Student: The target is the CRISPR system Cms protein Csm2, with this sequence: MAQPRQQDQRRGRENQPPRQWVDDFDPKWIQKGIDKTGISFCEKFGKFLKEQNLSSSQIRNVFGELKRIQMKGFESEKTAFLLLKPKMSYAVSREGKESLKELSKVFNKAYDAVDTESDNGTTHFNNLVDFMESVLAYHKAYGGK

The starting design is an 86-residue minibinder: MSERERKKRLLEEIRKEIERLRKNNKDIDQDDVDFMFEILDIMEKIESEDDLKSAVKLLLDIAIDNDMDKSLLELVIFLYREVFYN

The predicted pose of the binder on its target:
């Protein structure tokens, strides 16, 4: 009696570590603007975050600050932008939820793609806002049944 | 004393007090300590008074929202007061 082909379904414990959402992130979505692949990522990731029951409160705190910076002007708010990364890291460290850690990793990669020291910094920042807004929109979209 | 020297001294005093609290309270939340040091590192590089005030206000807001340990929160409040009312 073979039970067993379930070892074919063993998650990669003997293989490479499971692929994380951050591994599929592409900095060009921030540096060049989001494309169709980027939108598809935002939809799948937003859906995943909702299915993992990540509440919107932590996402909204970071996203709200992004929108505040955008409204005031990125060039005048670079200090507030610099503080977003430690803010996210601190919020994540106080939560044990794995989906928030995955969001933080994706956010940090997107954040790092913003070149604050170049003439392109505001453009990169606006693309970061667009990216995060898309993730949040899909997170909300999958919240109703 | 210059404003730059006053800021440097103030931030050094905050660092020393964090270390004192850490040594005297083994249950202190290390995540709170790590966050404080990271923010202090950023604040040391800030040249503009307006930017420093913004950073300190954000520090206070984040500390409150994340229920930072009371002794460290009191330090944040002290730092806020020194920066805004100095």
């Amino acid at each position: 009696m073979a039970q067993p082909r379930q070892q074919d379904q063993r998650r990669g414990r003997e293989n490479q570590p499971p692929r994380q959402w951050v591994d599929d992130f592409d900095p060009k979505w921030i540096q060049k603007g989001i494309d169709k692949t980027g939108i598809s990522f935002c939809e799948k990731f937003g859906k995943f975050l909702k299915e993992q029951n990540l509440s919107s409160s932590q996402i909204r705190n970071v996203f709200g600050e992004l929108k505040r910076i955008q409204m005031k002007g990125f060039e005048s708010e670079k200090t507030a932008f610099l503080l977003l990364k430690p803010k996210m890291s601190y919020a994540v460290s106080r939560e044990g939820k794995e989906s928030l850690k995955e969001l933080s990793k994706v956010f940090n990669k997107a954040y790092d793609a913003v070149d604050t020291e170049s003439d392109n910094g505001t453009t990169h920042f606006n693309n970061l806002v667009d990216f995060m807004e898309s993730v949040l929109a899909y997170h909300k979209a999958y919240g109703g049944k | 004393m210059s404003e730059r020297e006053r800021k440097k001294r103030l931030l050094e005093e905050i660092r020393k007090e964090i270390e004192r609290l850490r040594k005297n309270n083994k249950d202190i939340d290390q995540d709170d300590v790590d966050f404080m040091f990271e923010i202090l590192d950023i604040m040391e590089k800030i040249e503009s008074e307006d930017d420093l005030k913004s950073a300190v206000k954000l520090l206070l807001d984040i500390a409150i929202d994340n229920d930072m340990d009371k002794s460290l929160l009191e330090l944040v409040i002290f730092l806020y007061r020194e920066v805004f009312y100095n």

How does it sit on the target?

Tutor: Its second and third helices lie against a helical surface. Binder Phe35, Ile39, Ile42, Leu58 and Ile62 cover a largely nonpolar strip formed by target Leu83, Pro86, Lys87 and Tyr90. At one end, binder Asp29 and Asp32 make salt bridges with target Arg94. The structures and every effect on binding discussed here come from computation, not experiment. Each mutant is compared with the parent, meaning the best design so far.

Student: What happens with the binder swaps Phe35Asp and Asp67Asn?

Tutor: The mutant is predicted to bind far more weakly, and it cannot be placed reliably. In the parent, Phe35 rests against target Pro86 and Tyr90, while Asp67 has a backbone hydrogen bond to target Arg94. Putting a charge against those two rings is probably costly, though the loop swap may contribute.

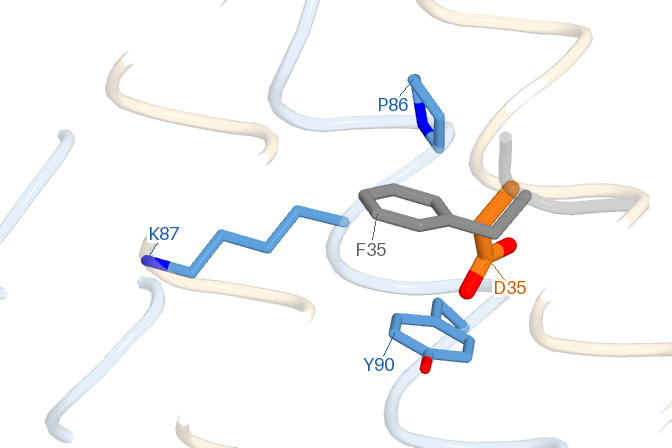
Phe35Asp is laid onto the parent's pose near target Pro86, Lys87 and Tyr90, with the old side chain gray, the new one orange and target residues blue. Here and below, any dashes link polar atoms that lie close in one sampled model; only those that persist from model to model count as bonds in the text.

Student: And Phe35Val with Ile42Asp?

Tutor: That pair is computed to be strongly unfavorable, leaving no trustworthy pose. Both positions lie on helix 2, where Ile42 covers target Leu83 and Pro86. Valine has less reach than phenylalanine, and aspartate is costly to bury, so either could spoil the nonpolar face.

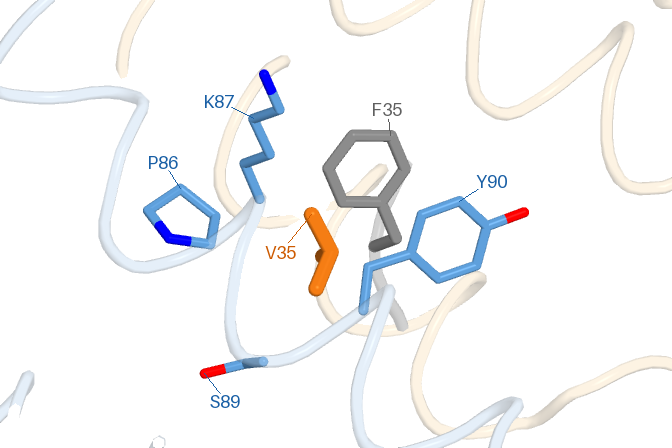
Phe35Val is laid onto the parent's pose beside target Pro86, Lys87, Ser89 and Tyr90.

Student: What about Phe35Tyr and Asp67Thr?

Tutor: They are expected to hurt. The binder shifts, with Tyr35 keeping target Tyr90 but trading Pro86 for Ser89, and Thr67 making no lasting contact. Binder Ile46, Ala55 and Leu58 find new packing, but Asp29 loses its salt bridge and Asp32 its hydrogen bond to target Tyr90. The gains apparently fail to repay the losses.

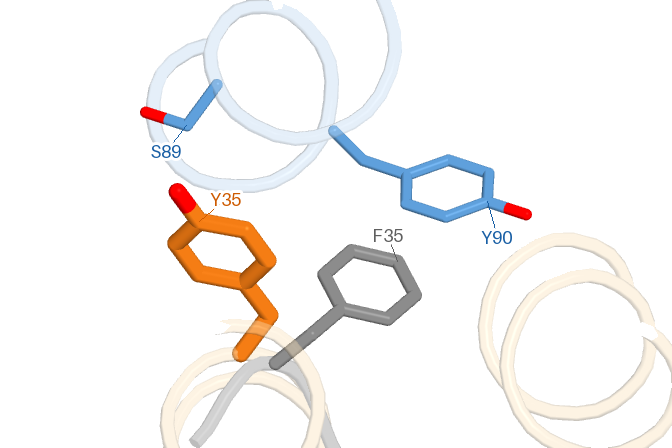
Phe35Tyr appears with target Ser89 and Tyr90, the parent laid onto the new pose.

Student: How do Glu38Thr and Asp51Asn fare?

Tutor: Predicted binding is about the same, so the parent stays. Threonine leans on target Pro86 as glutamate does, and position 51, on helix 3, only grazes the target either way. Binder Ile39 picks up target Leu83 without evident benefit.

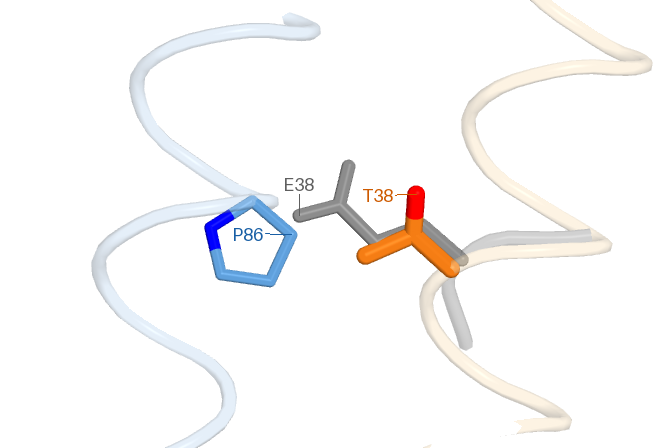
Glu38Thr is shown beside target Pro86.

Student: Suppose Asp51Asn comes with Met68Tyr.

Tutor: Then the binder is predicted to bind much more weakly, with no dependable placement. Met68 reaches from a loop to target Tyr90, and a rigid ring may not fit where flexible methionine does. Since Asp51Asn seems tolerated in the previous mutant, suspicion falls on Met68Tyr, without proof.

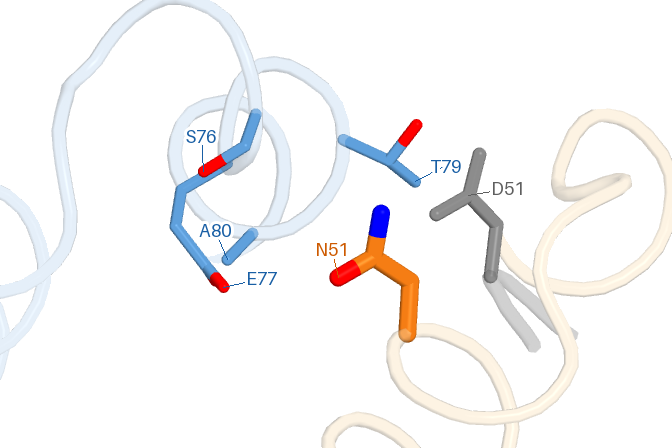
Asp51Asn is shown with target Ser76, Glu77, Thr79 and Ala80.

Student: What do Glu12Ala and Ile39Val do?

Tutor: This mutant is predicted to bind more tightly and becomes the parent, carrying both swaps forward. On helix 2, Ile39 contacts target Pro86, whereas Val39 contacts Leu83. The smaller branched side chain may settle better into the strip. Position 12, on helix 1, has no persistent contact before or after, but an indirect effect is possible, since alanine favors helices.

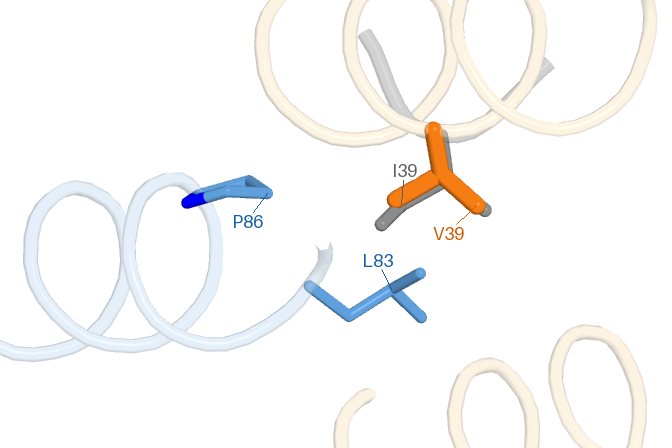
Ile39Val is shown beside target Leu83 and Pro86.

Student: How about Ile42Leu with Asp51Tyr?

Tutor: Those are expected to hurt badly. Leu42 keeps the parent's contacts with target Leu82, Leu83 and Pro86, and Tyr51 rests on target Ser76, which aspartate only brushes. The contacts don't explain a loss this large.

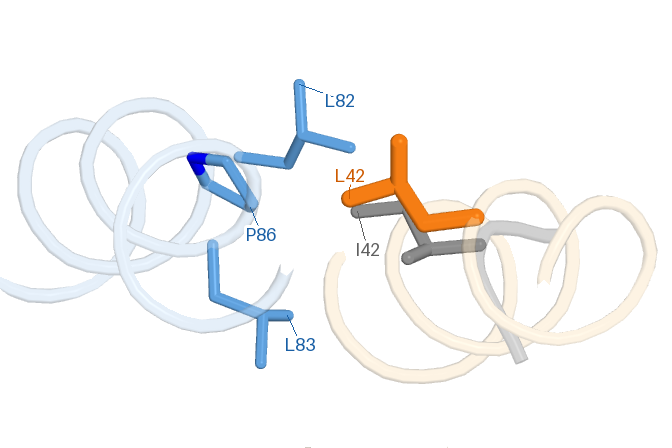
Ile42Leu is drawn with target Leu82, Leu83 and Pro86.

Student: And Ile62Leu plus Asn66Asp?

Tutor: The combination is computed to be highly unfavorable, and its pose is uncertain. On the parent's helix 3, Ile62 lies against target Lys87 and Tyr90, while Asn66 meets Tyr90 and Arg94, with a backbone hydrogen bond to the arginine. Different branching at 62 or a charge beside the target's ring could upset that fit.

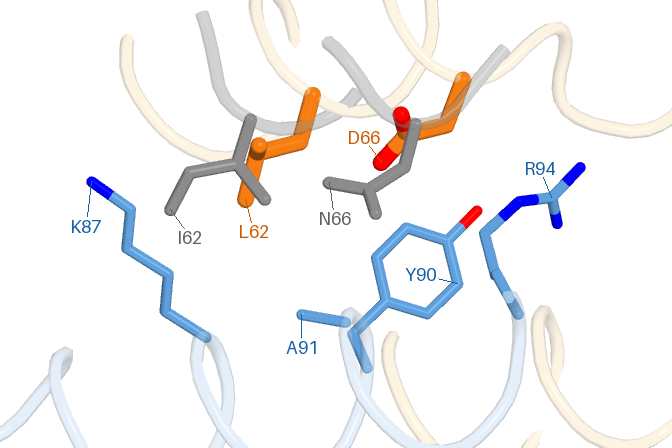
Asn66Asp and Ile62Leu appear with target Lys87, Tyr90, Ala91 and Arg94.

Student: What comes of Asp32Glu and Asp51Asn?

Tutor: The mutant is predicted to bind more weakly. Glu32, on helix 2, retains the hydrogen bond and packing with target Tyr90 and the salt bridge with Arg94, while Asn51 remains marginal. The contacts offer no clear cause, though the longer acid might pay a price to hold the same arrangement.

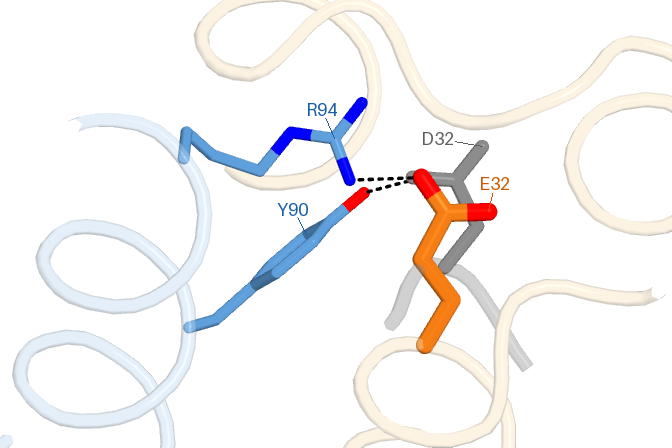
Asp32Glu is shown with target Tyr90 and Arg94.

Student: What about Asp32Trp together with Ala55Leu?

Tutor: They are expected to hurt greatly, and no reliable pose emerges. Tryptophan cannot replace aspartate's salt bridge to target Arg94. Ala55, on helix 3, skims target Thr79 and Leu83, so leucine might also crowd that spot.

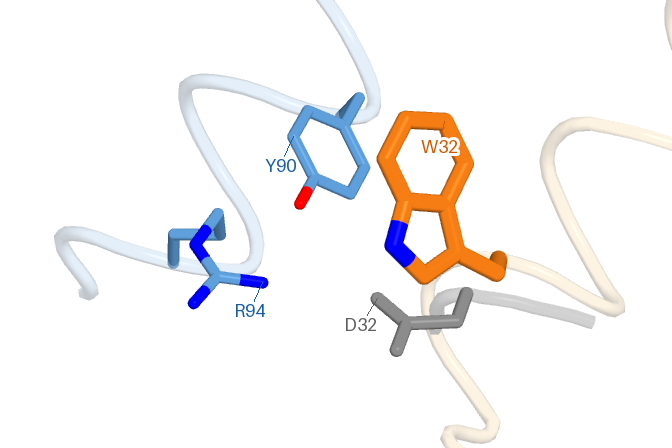
Asp32Trp is drawn beside target Tyr90 and Arg94.

Student: And if the swaps are Glu38Lys and Ile62Glu?

Tutor: That design is predicted to bind far more weakly. It adopts a different pose, with position 38 leaving target Pro86 and position 62 leaving target Lys87 and Tyr90. Glutamate forms no steady pairing with the lysine, which suggests that nonpolar packing matters more there, though the charge reversal at 38 may share the blame.

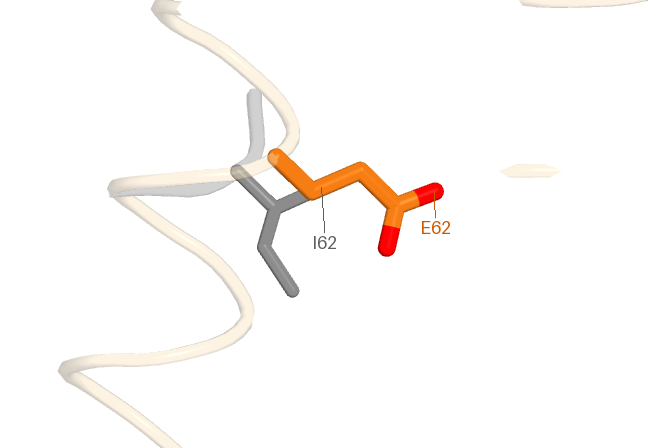
Ile62Glu is shown with the parent laid onto the new pose and no target residue near enough to draw.

Student: How does Ala55Val with Asn66Glu turn out?

Tutor: It is computed to be very unfavorable, despite added contacts. Val55 now presses on target Thr79 and Leu83. Glu66 keeps asparagine's interactions and adds target Ala91 and a salt bridge to Arg94. However, binder Ile42 loses target Pro86, so the larger side chains may prop the binder away from the strip. More contacts need not mean a better fit.

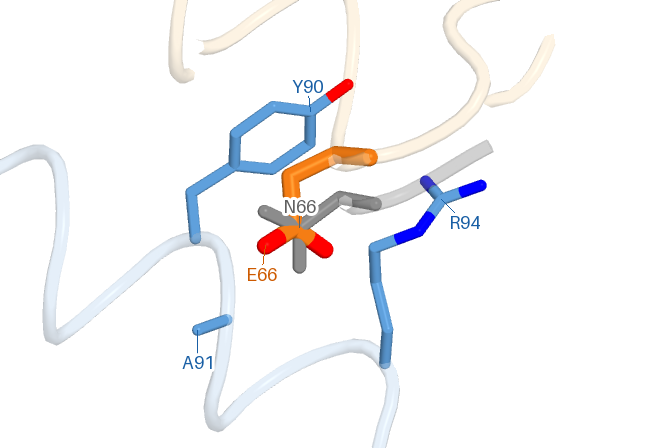
Asn66Glu appears with target Tyr90, Ala91 and Arg94.

Student: What is the effect of Asp29Tyr and Ile42Pro?

Tutor: The pair is expected to hurt severely. In its loop, Tyr29 merely brushes target Arg94, where aspartate makes a salt bridge. Pro42 gives up target Leu82, Leu83 and Pro86, and proline may distort helix 2 as well. Binder Glu38 also loses its packing against target Pro86, as does Asn66 against Arg94.

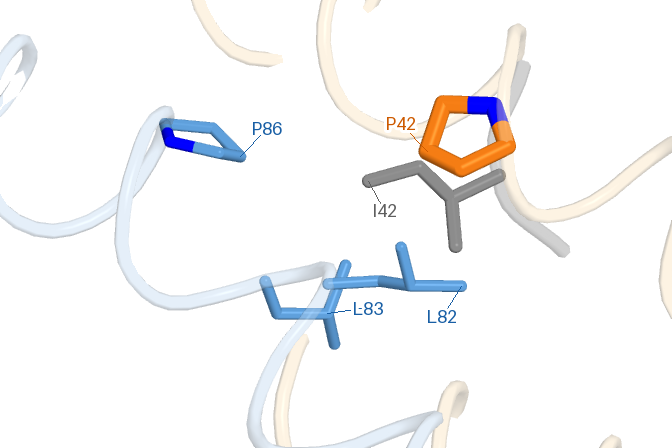
Ile42Pro is shown with target Leu82, Leu83 and Pro86.

Student: What about Ile46Leu with Asp67Gly?

Tutor: These are computed to be favorable, and both pass into the new parent. Each sits in a loop. Leu46 adds a light touch on target Leu82 to the one on Thr79, while Gly67 loses the backbone hydrogen bond and only grazes target Arg94. Those contacts hardly explain the gain. Glycine may relax the loop, or leucine may suit the edge of the strip.

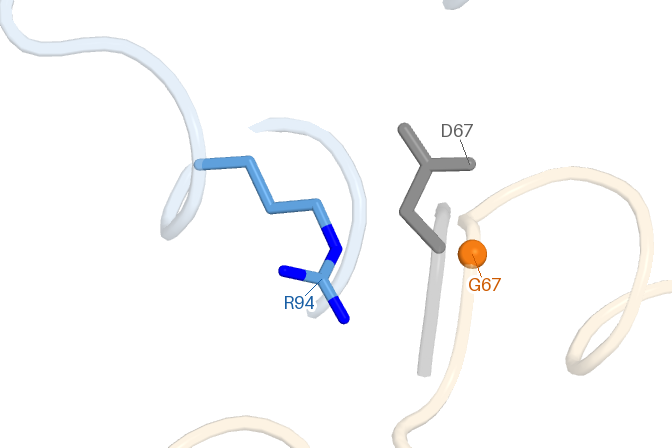
Asp67Gly is shown near target Arg94.

Student: And Glu3Leu with Asp50Glu?

Tutor: Binding is expected to be essentially unchanged, and neither is kept. Position 3 on helix 1 and position 50 on helix 3 have no lasting contact with the target in either form, which probably explains the indifference.

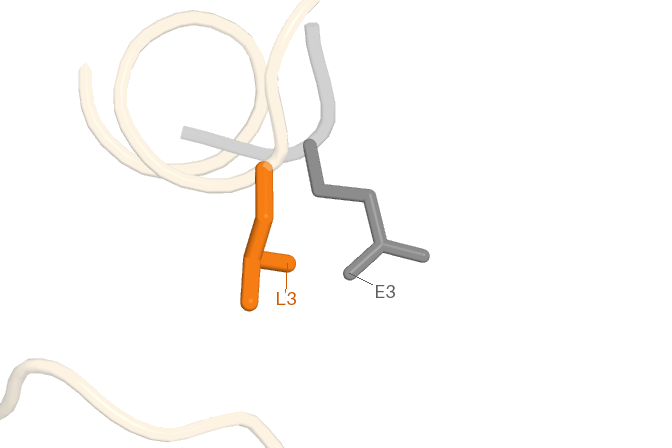
Glu3Leu is shown with no target residue close enough to draw.

Student: How do Asp32Val and Asn66Phe fare?

Tutor: The mutant is predicted to bind much more weakly and has no credible placement. Both original residues engage target Tyr90 and Arg94. Valine removes an acid and phenylalanine adds bulk, plausibly leaving the arginine in cramped, oily surroundings.

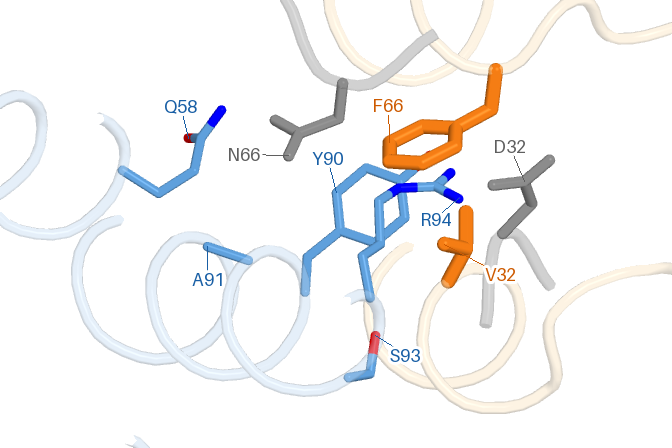
Asn66Phe and Asp32Val are laid onto the parent's pose near target Gln58, Tyr90, Ala91, Ser93 and Arg94.

Student: What happens when Asp50Glu accompanies Asp61Gln?

Tutor: The computed effect is about neutral, so the parent stands. Neither helix 3 position engages the target steadily, before or after, and even dropping the charge at 61 seems tolerated.

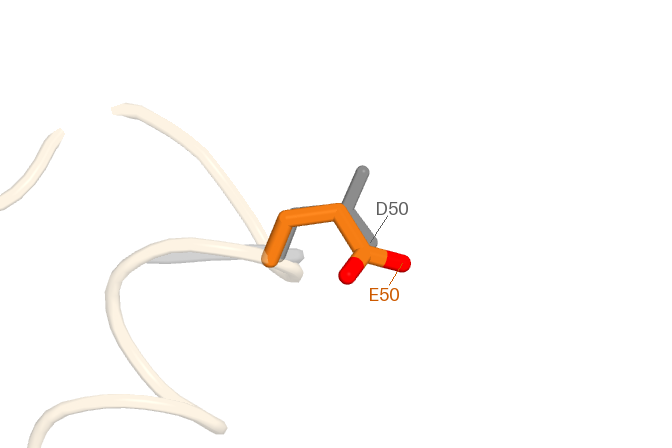
Asp50Glu appears without target residues, none being near enough to draw.

Student: And Phe35Tyr with Asn66Leu?

Tutor: That is computed to be strongly unfavorable, with a pose too uncertain to interpret. Tyrosine adds a hydroxyl to the ring covering target Pro86 and Tyr90, while leucine removes a polar amide beside target Arg94. Both mutants containing Tyr35 lose ground, but each carries a second swap.

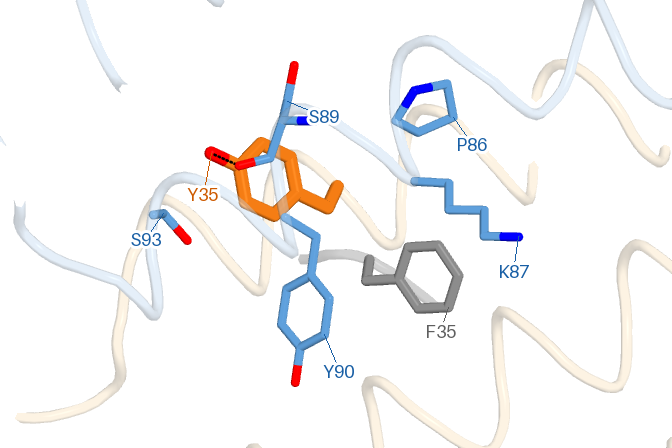
Phe35Tyr is drawn with target Pro86, Lys87, Ser89, Tyr90 and Ser93.

Student: What do Asp32Glu and Phe35Met give?

Tutor: A mutant predicted to bind far more weakly. Glu32 keeps its interactions with target Tyr90 and Arg94, and Met35 still meets Pro86 and Tyr90, but binder Asp31 loses the packing on target Tyr90 that it has in the parent. A short acid and a flat ring may fit around that tyrosine better than two longer, flexible chains.

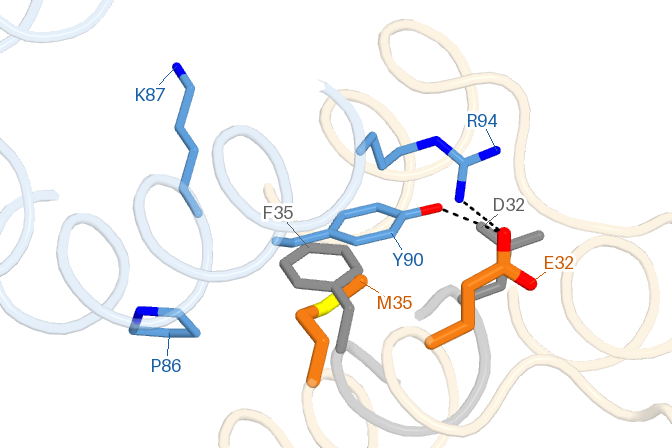
Asp32Glu and Phe35Met appear with target Pro86, Lys87, Tyr90 and Arg94.

Student: Which design comes out best overall?

Tutor: The one carrying Glu12Ala, Ile39Val, Ile46Leu and Asp67Gly. It is predicted to bind far more tightly than the start, and its interface is modelled with confidence. Its sequence is: MSERERKKRLLAEIRKEIERLRKNNKDIDQDDVDFMFEVLDIMEKLESEDDLKSAVKLLLDIAIDNGMDKSLLELVIFLYREVFYN

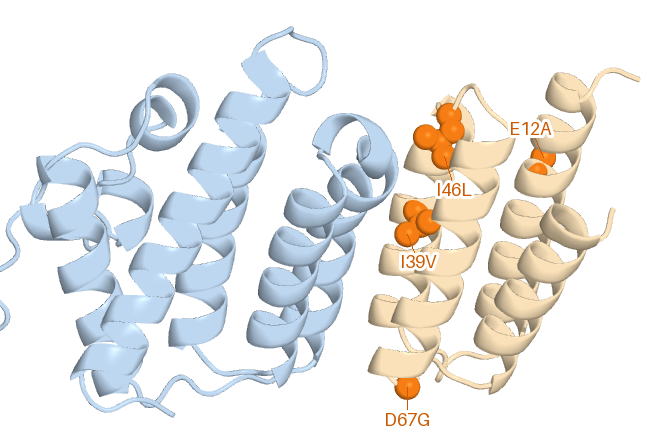
The whole final complex shows the target in pale blue and the binder in pale orange, with side chains that differ from the start as orange spheres.

Student: So what does this target want from a binder?

Tutor: The predictions favor a closely fitted nonpolar face with short polar residues at one end. Binder Phe35 supplies a plain aromatic ring for target Pro86 and Tyr90. Branched aliphatic side chains cover the rest: binder Val39, Ile42 and Leu58 around target Leu83, and Ile62 against target Lys87 and Tyr90, with flexible Met68 also meeting that tyrosine. At the polar end, binder Asp29 and Asp32 pair with target Arg94, Asp31 hydrogen bonds to target Ser93, and Asn66 offers a small neutral amide beside target Tyr90 and Arg94.

They disfavor charges at binder positions 35, 42 and 62, proline in helix 2, and added bulk at 32, 55, 66 or 68. Even mutants with conservative swaps at 32, 35, 42, 62 or 66 fare worse, although the swaps come in pairs, so each individual preference is an inference. Positions 3, 50 and 61 seem to matter little. The predicted gains come from leaving the residues at 32, 35, 42, 62 and 66 intact and making modest changes around them.